# Side-chain swaps in a nanobody against a Pseudomonas NIPSNAP family protein

The site on this Pseudomonas NIPSNAP family protein mixes charged and hydrophobic side chains across helix, loop and strand. A binder must cover the nonpolar surface while giving any polar group it buries a partner to replace water.

Target sequence: MITCHVRYAIDPYQLPAFESYSRQWIGVVTRMGGQHHGYFLPAEGANNIAYCLFSFANLAEYERYRKESELDEECIRLVAEATQQRFILSYERTFLRPVLD

Starting nanobody (VHH): QVQLQESGGGLVQAGGSLRLSCAASGRISDKYNLGWYRQAPGKERELVATISTLDKAYYADSVRGRFTIARDNAKNTVYLQMNSLNPEDTAVYYCNAVRWDGGPAGIENYWGQGTQVTVSS

Modelled complex:
Amino acid sequence: MITCHVRYAIDPYQLPAFESYSRQWIGVVTRMGGQHHGYFLPAEGANNIAYCLFSFANLAEYERYRKESELDEECIRLVAEATQQRFILSYERTFLRPVLD
Amino acid sequence: QVQLQESGGGLVQAGGSLRLSCAASGRISDKYNLGWYRQAPGKERELVATISTLDKAYYADSVRGRFTIARDNAKNTVYLQMNSLNPEDTAVYYCNAVRWDGGPAGIENYWGQGTQVTVSS
């Protein structure tokens, strides 16, 4: 299993938009064969840093999901929303080996 | 880095047609989802059309059936063919290139400077 970790720098004035976007992606990743571990939005400390974690069986399955999402109308709409509103300022994506037990 | 330049805007009579072009400064055709957005005075910028790296086109309801997005990989250019124009299509049209890393991950996001389209009644 491979886990995708994303650290976001978010526009702090657009956190509600990011939260709505994030909720929809949980459903998308799940229906496309991934396991979503959740989004983690600011609570204390920095007001503009968020994280998410989701997993696939391997990188080949992640790549399949990525290509299929480019054809999916819900994914296209979500990407257009993020593109237009610019609530994600920057991100760092890392693939990690999970240790869960 | 990617630079985008729109052209082909102008004044057109209602019912007429225009073709917008957007030239990119780098090879973007198979890395980036390409798109057109527009912003009318006093309104928010809105999606018009996108085309994915796999040539899947998506249109806003207000333009579906009238507008066509296409890309020419050899010329590193994206086009918007706009037919049956009406005054409500009057706006500044912006070209966009976005590399999307799948799921909730972030994006590389580039915008052009815009081209004015004015549709007179």

Every structure and binding effect described here is a computational prediction, not a measurement. Numbering is sequential along each chain and follows no antibody scheme. Swaps are always in the binder, and each variant is compared with the incumbent, the best design so far.

## N33E and D101R

N33 in CDR1 only grazes target E70. D101 in CDR3 forms a salt bridge with target R93 and a hydrogen bond to Y91. With both swaps, the predicted hold on the target is looser.

E33 makes little contact, while R101 loses the Y91 bond and puts a positive charge beside target R93. Repulsion plausibly contributes.

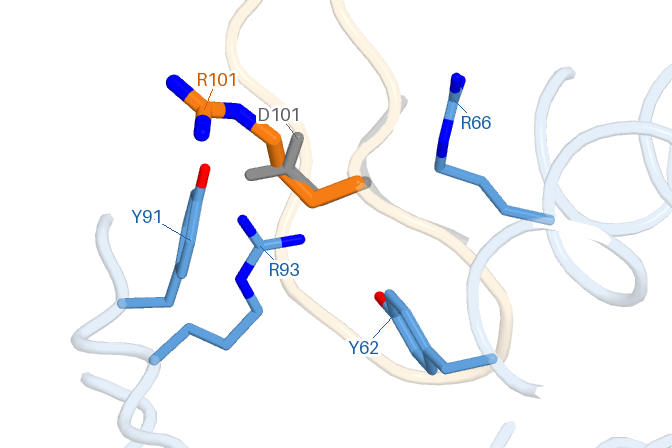
D101R near target Y62, R66, Y91 and R93, with the old side chain gray, the new one orange and target residues blue. Each close-up shows one of several predicted models, with close polar atoms joined by dashes; some don't hold up in repeat predictions, and the text doesn't count them.

## N33Y and G102P

N33 has marginal contact with target E70, as does G102 with target Y62, Y65 and R66. Relative to the incumbent, the pair strengthens the modelled association and is carried forward.

Y33 hydrogen-bonds to target E70 and lies against E70, I76 and V79, while P102 meets target Y65, R66 and S69. Binder S52 and T53 also gain bonds to E70. Both new rings appear to fill unused space, so either may be responsible.

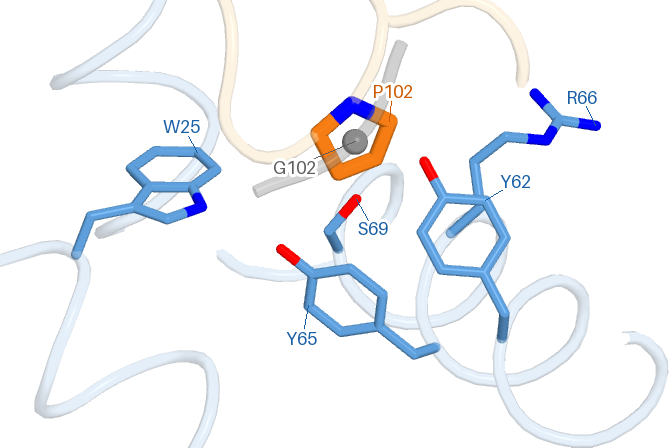
G102P among target W25, Y62, Y65, R66 and S69.

## D101E and G103M

D101 bonds to target Y91 and R93, and the G103 backbone to target Y8 and Y21. Predicted affinity for this variant goes down.

E101 keeps only the salt bridge. M103 reaches target W25, V29 and F54 but gives up the Y8 bond, and binder Y33 loses its bond to target E70. The added hydrophobic contact apparently fails to repay these losses.

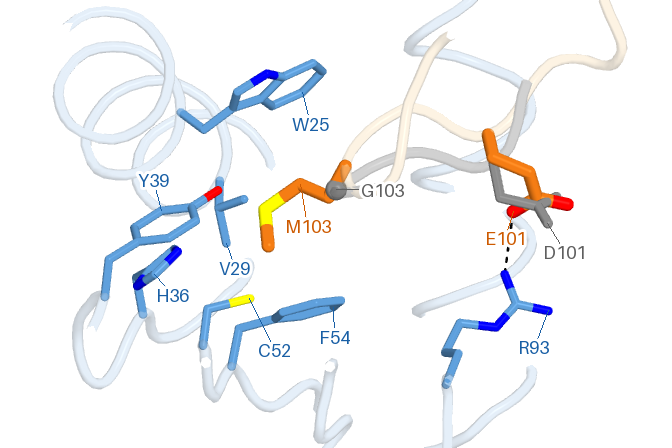
G103M and D101E with target W25, V29, F54 and R93.

## D101G and P102A

D101 engages target Y91 and R93, while P102 rests against target Y65, R66 and S69. The computed call is better, and this variant becomes the incumbent.

G101 bonds to target Y91 through its backbone, A102 only skims Y91 and R93, and binder W100 gains contact with target I88. The salt bridge is thus dispensable. Smaller, less constrained residues may let CDR3 settle along the target strand.

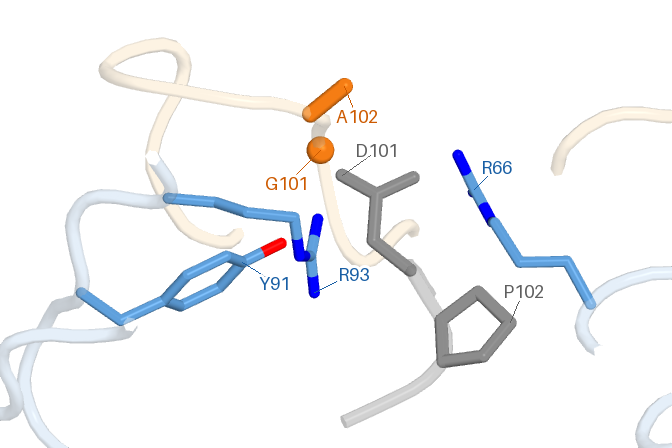
P102A and D101G near target R66, Y91 and R93, with the old binder laid onto the new pose.

## G106A and N109R

In CDR3, G106 has no lasting target contact, and N109 hydrogen-bonds to the backbone of target T83. Should these swaps be adopted, the target is expected to be held more weakly.

The pose shifts, and A106 remains out of contact. R109 bonds to the backbone of target I88 but approaches the positive R86, while binder W100 and I107 lose their packing against I88. Repulsion and lost packing are plausible costs.

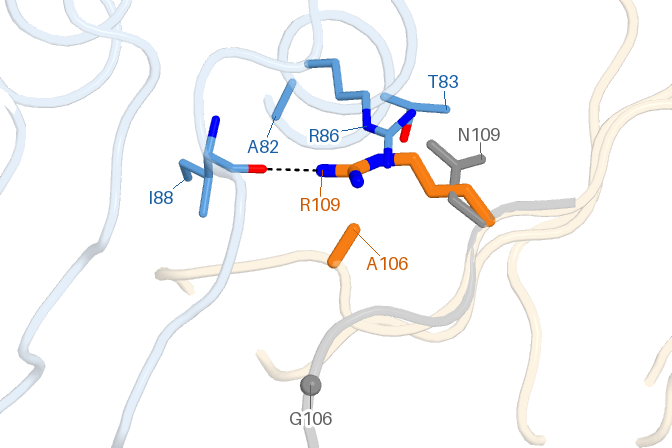
N109R and G106A with target A82, T83, R86 and I88.

## G103S and A105R

G103 now only brushes target Y91, E92 and R93, and A105 has no stable partner. With both swaps installed, the nanobody is predicted to be a superior binder and becomes the incumbent.

S103 forms a backbone-to-backbone hydrogen bond with target Y91, and its hydroxyl also bonds to that backbone. R105 makes no persistent contact. The contacts point to serine, although a contribution from arginine cannot be excluded.

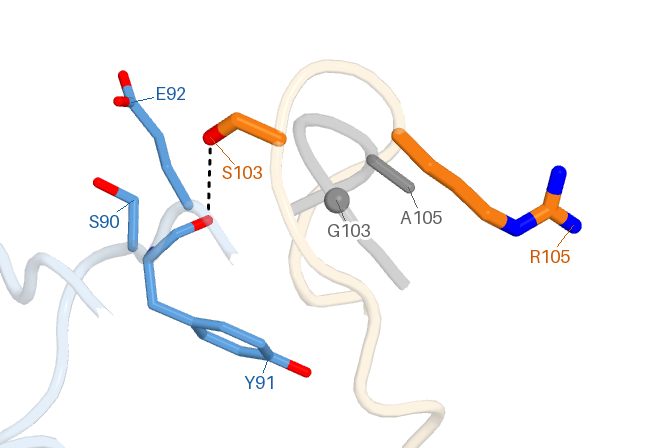
G103S and A105R by target S90, Y91 and E92, with the old binder laid onto the new pose.

## L54Y and N96T

L54 in CDR2 lies against target K67, E70 and L71, while N96 at the base of CDR3 grazes target T83. The predicted hold after this change is far looser.

Y54 meets the same three residues, and T96 has no steady partner. Binder W100 loses target V79, and binder A102 loses target Y91. Contacts at the swapped positions do not explain so large a drop, which may reflect a disturbed CDR3.

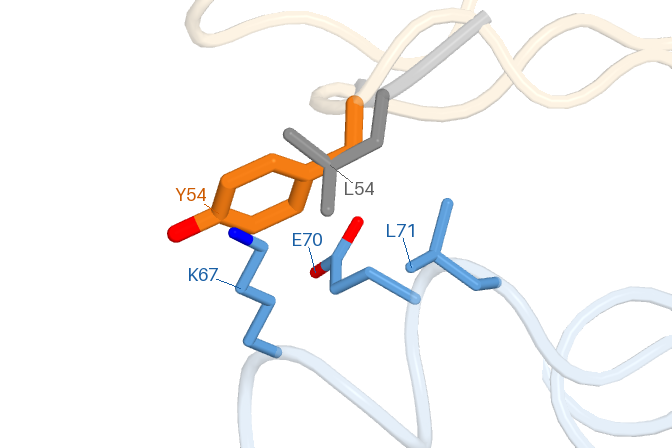
L54Y against target K67, E70 and L71.

## Y33N and I107T

Y33 bonds to target E70 and covers V79, while I107 in CDR3 sits against target I88 and Y91. Relative to the incumbent, these swaps greatly weaken the predicted association.

No reliable pose emerges, so new contacts cannot be assigned. Both swaps reduce nonpolar surface, which probably undermines packing on two separate patches.

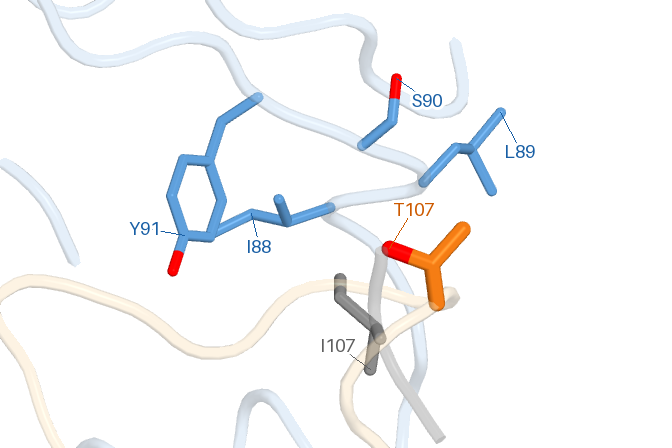
I107T with target I88, L89, S90 and Y91.

## T53H and N109D

T53 in CDR2 bonds to target E70 through both backbone and side chain, and N109 bonds to the backbone of target T83. Predicted affinity falls sharply.

H53 keeps contact with E70 but loses the backbone bond. Salt bridges appear between D109 and target R86 and between binder K56 and target E73, yet binder A102 and S103 lose backbone bonds to target Y91. The charge pairs seem a poor exchange for those bonds.

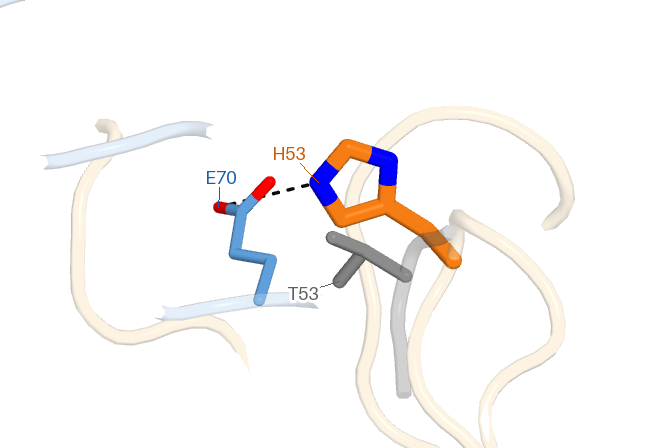
T53H beside target E70.

## T53A and G101L

T53 hydrogen-bonds to target E70, and the G101 backbone to target Y91. The computed call is no appreciable difference, so the incumbent stays.

A53 scarcely reaches E70, and binder Y33 loses its bond there too. L101 preserves the backbone bond to Y91, and binder W100 adds another. Either both swaps are tolerated or their effects offset each other.

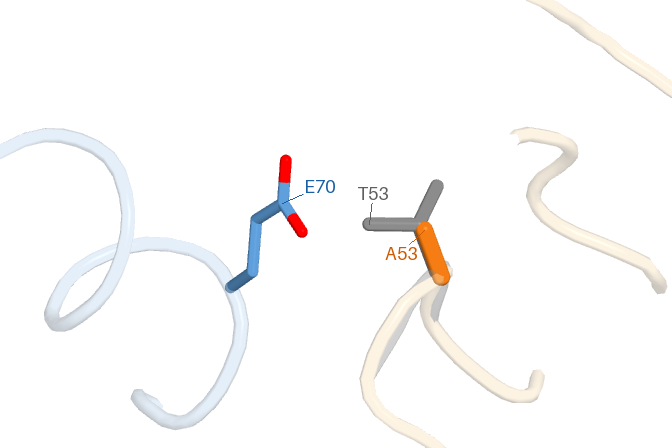
T53A beside target E70.

## S103M and I107V

S103 bonds to the backbone of target Y91, and I107 spans target I88 and Y91. If both are swapped, the target is predicted to be held more weakly.

M103 has no lasting contact, the shorter V107 retains only Y91, and binder A102 parts from Y91. Lost strand bonding and reduced hydrophobic cover probably both matter.

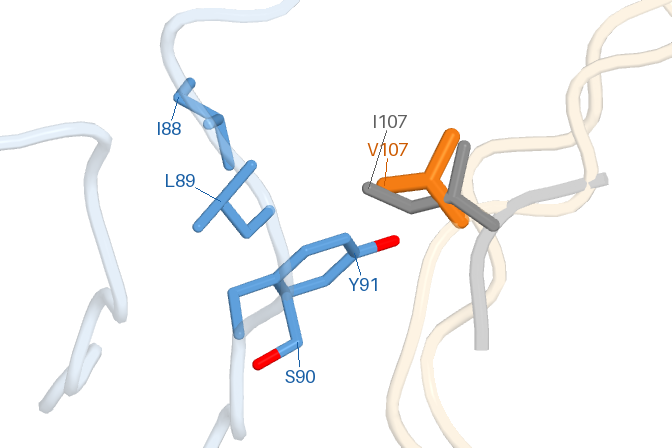
I107V with target I88, L89, S90 and Y91.

## A102F and S103G

A102 and S103 both hydrogen-bond to target Y91, and A102 also rests against it. With these swaps installed, the nanobody is expected to be an inferior binder.

F102 leans on target R93 instead, and G103 makes no stable contact. The likely cost is the release of Y91 at both positions.

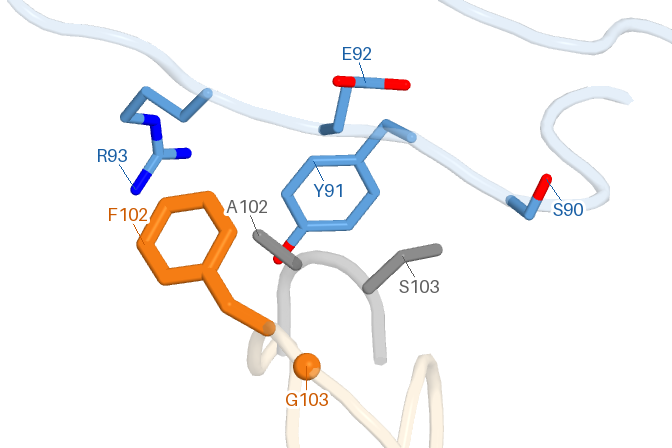
A102F and S103G along target S90, Y91, E92 and R93.

## K56H and N96F

K56 in CDR2 lies across target L71 and I76, and N96 has only slight contact with target T83. The modelled hold on the target becomes much looser.

The pose is too uncertain to read. Histidine may substitute poorly for lysine's long aliphatic stem, or phenylalanine may disturb the base of CDR3.

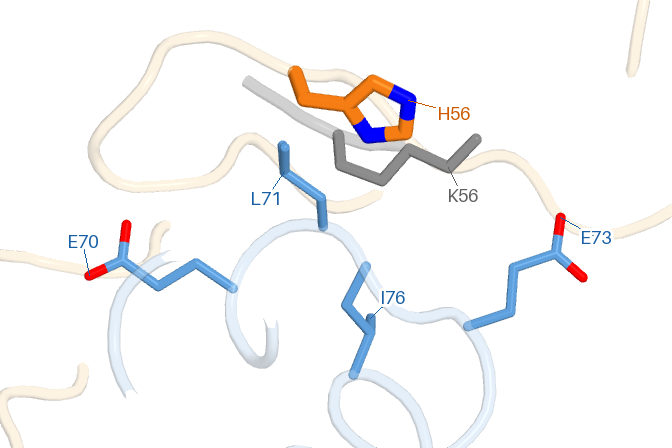
K56H with target E70, L71, E73 and I76.

## K56F and G101Y

K56 covers target L71 and I76, while the G101 backbone bonds to target Y91. Compared with the incumbent, the pair weakens the computed association.

F56 keeps both contacts and adds target E73. Y101 lies against target R66 and R93 without the Y91 bond, and the binder's S103 hydroxyl also lets go of Y91. The new aromatic contacts seem not to compensate for poorer bonding along the strand.

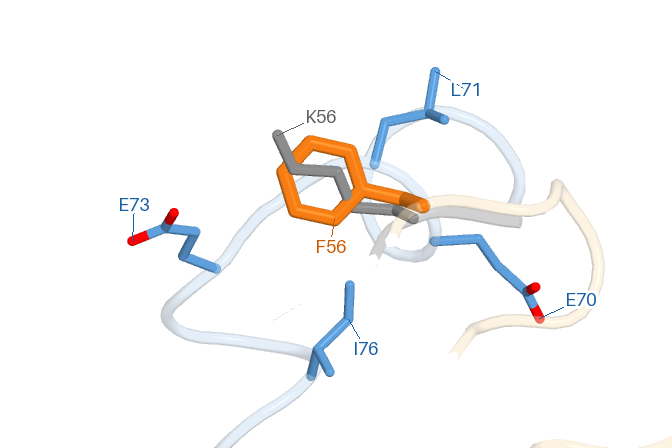
K56F with target E70, L71, E73 and I76.

## N96V and G101L

N96 skims target T83, and G101 bonds through its backbone to target Y91. Predicted affinity drops steeply.

V96 and L101 preserve those contacts, although the binder's S103 hydroxyl loses its bond to Y91. Because G101L is tolerated alongside T53A, suspicion falls on N96V. Asparagine may support the shape of CDR3, a role that target contacts would not reveal.

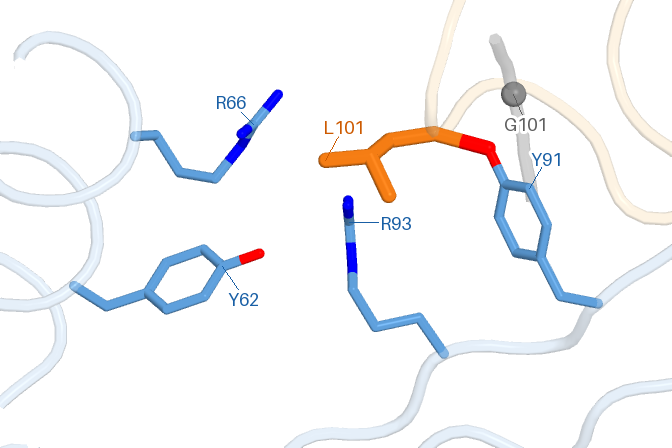
G101L near target Y62, R66, Y91 and R93.

## L54Y and S103D

L54 contacts target K67, E70 and L71, and S103 bonds to the backbone of target Y91. The computed call is worse.

Y54 keeps the same neighbors, but D103 disengages and binder A102 loses its bond to Y91. Aspartate cannot donate a side-chain hydrogen bond as serine does, which may explain the decline. The drop is smaller than with L54Y and N96T, further implicating position 96.

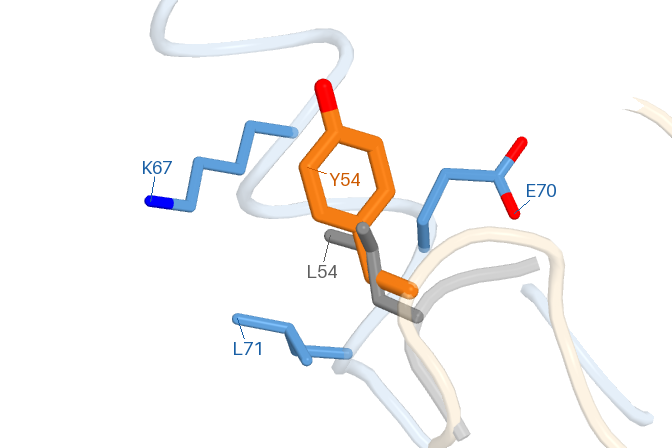
L54Y beside target K67, E70 and L71.

## The final design

The best design overall carries N33Y, D101G, P102A, G103S and A105R. It is predicted to bind far better than the starting nanobody, and its interface is modelled with confidence.

Final sequence: QVQLQESGGGLVQAGGSLRLSCAASGRISDKYYLGWYRQAPGKERELVATISTLDKAYYADSVRGRFTIARDNAKNTVYLQMNSLNPEDTAVYYCNAVRWGASPRGIENYWGQGTQVTVSS

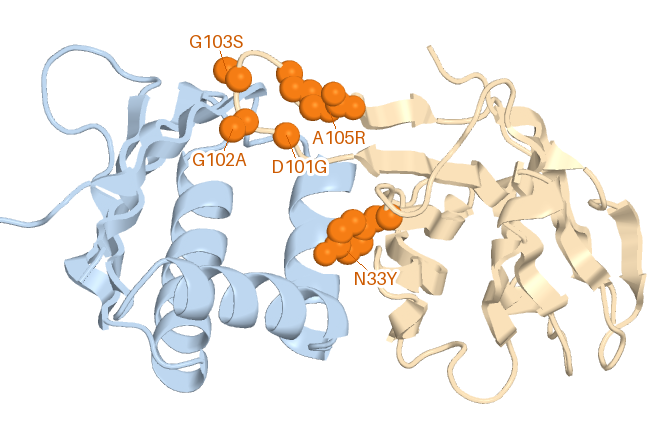
The final complex, with the target pale blue, the binder pale orange and side chains that differ from the start as orange spheres.

## What this target wants from a binder

On the helical surface, the predictions favor an aromatic hydrogen-bond donor at binder position 33, where tyrosine serves both target E70 and V79. Binder S52 and T53 add bonds to E70, though T53 appears replaceable. Binder L54, K56 and Y58 together cover target L71 and I76, and framework Y37, R45, L47 and W111 engage the patch formed by target A80, T83 and Q84.

Along the strand, the predictions favor small residues at binder positions 101 to 103 that bond to target Y91 through their backbones, especially serine at 103, although leucine can fit at 101. Hydrophobic W100 and I107 cover target I88 and Y91. Neutral asparagine is favored at binder positions 96 and 109, and every variant replacing N96 fares far worse despite its minimal contact.

The predictions disfavor positive charge next to target R86 or R93, smaller or more polar side chains at binder positions 33 and 107, and bulk or salt bridges gained at the expense of bonds to Y91. Because every variant pairs two swaps, these single-position preferences remain inferences.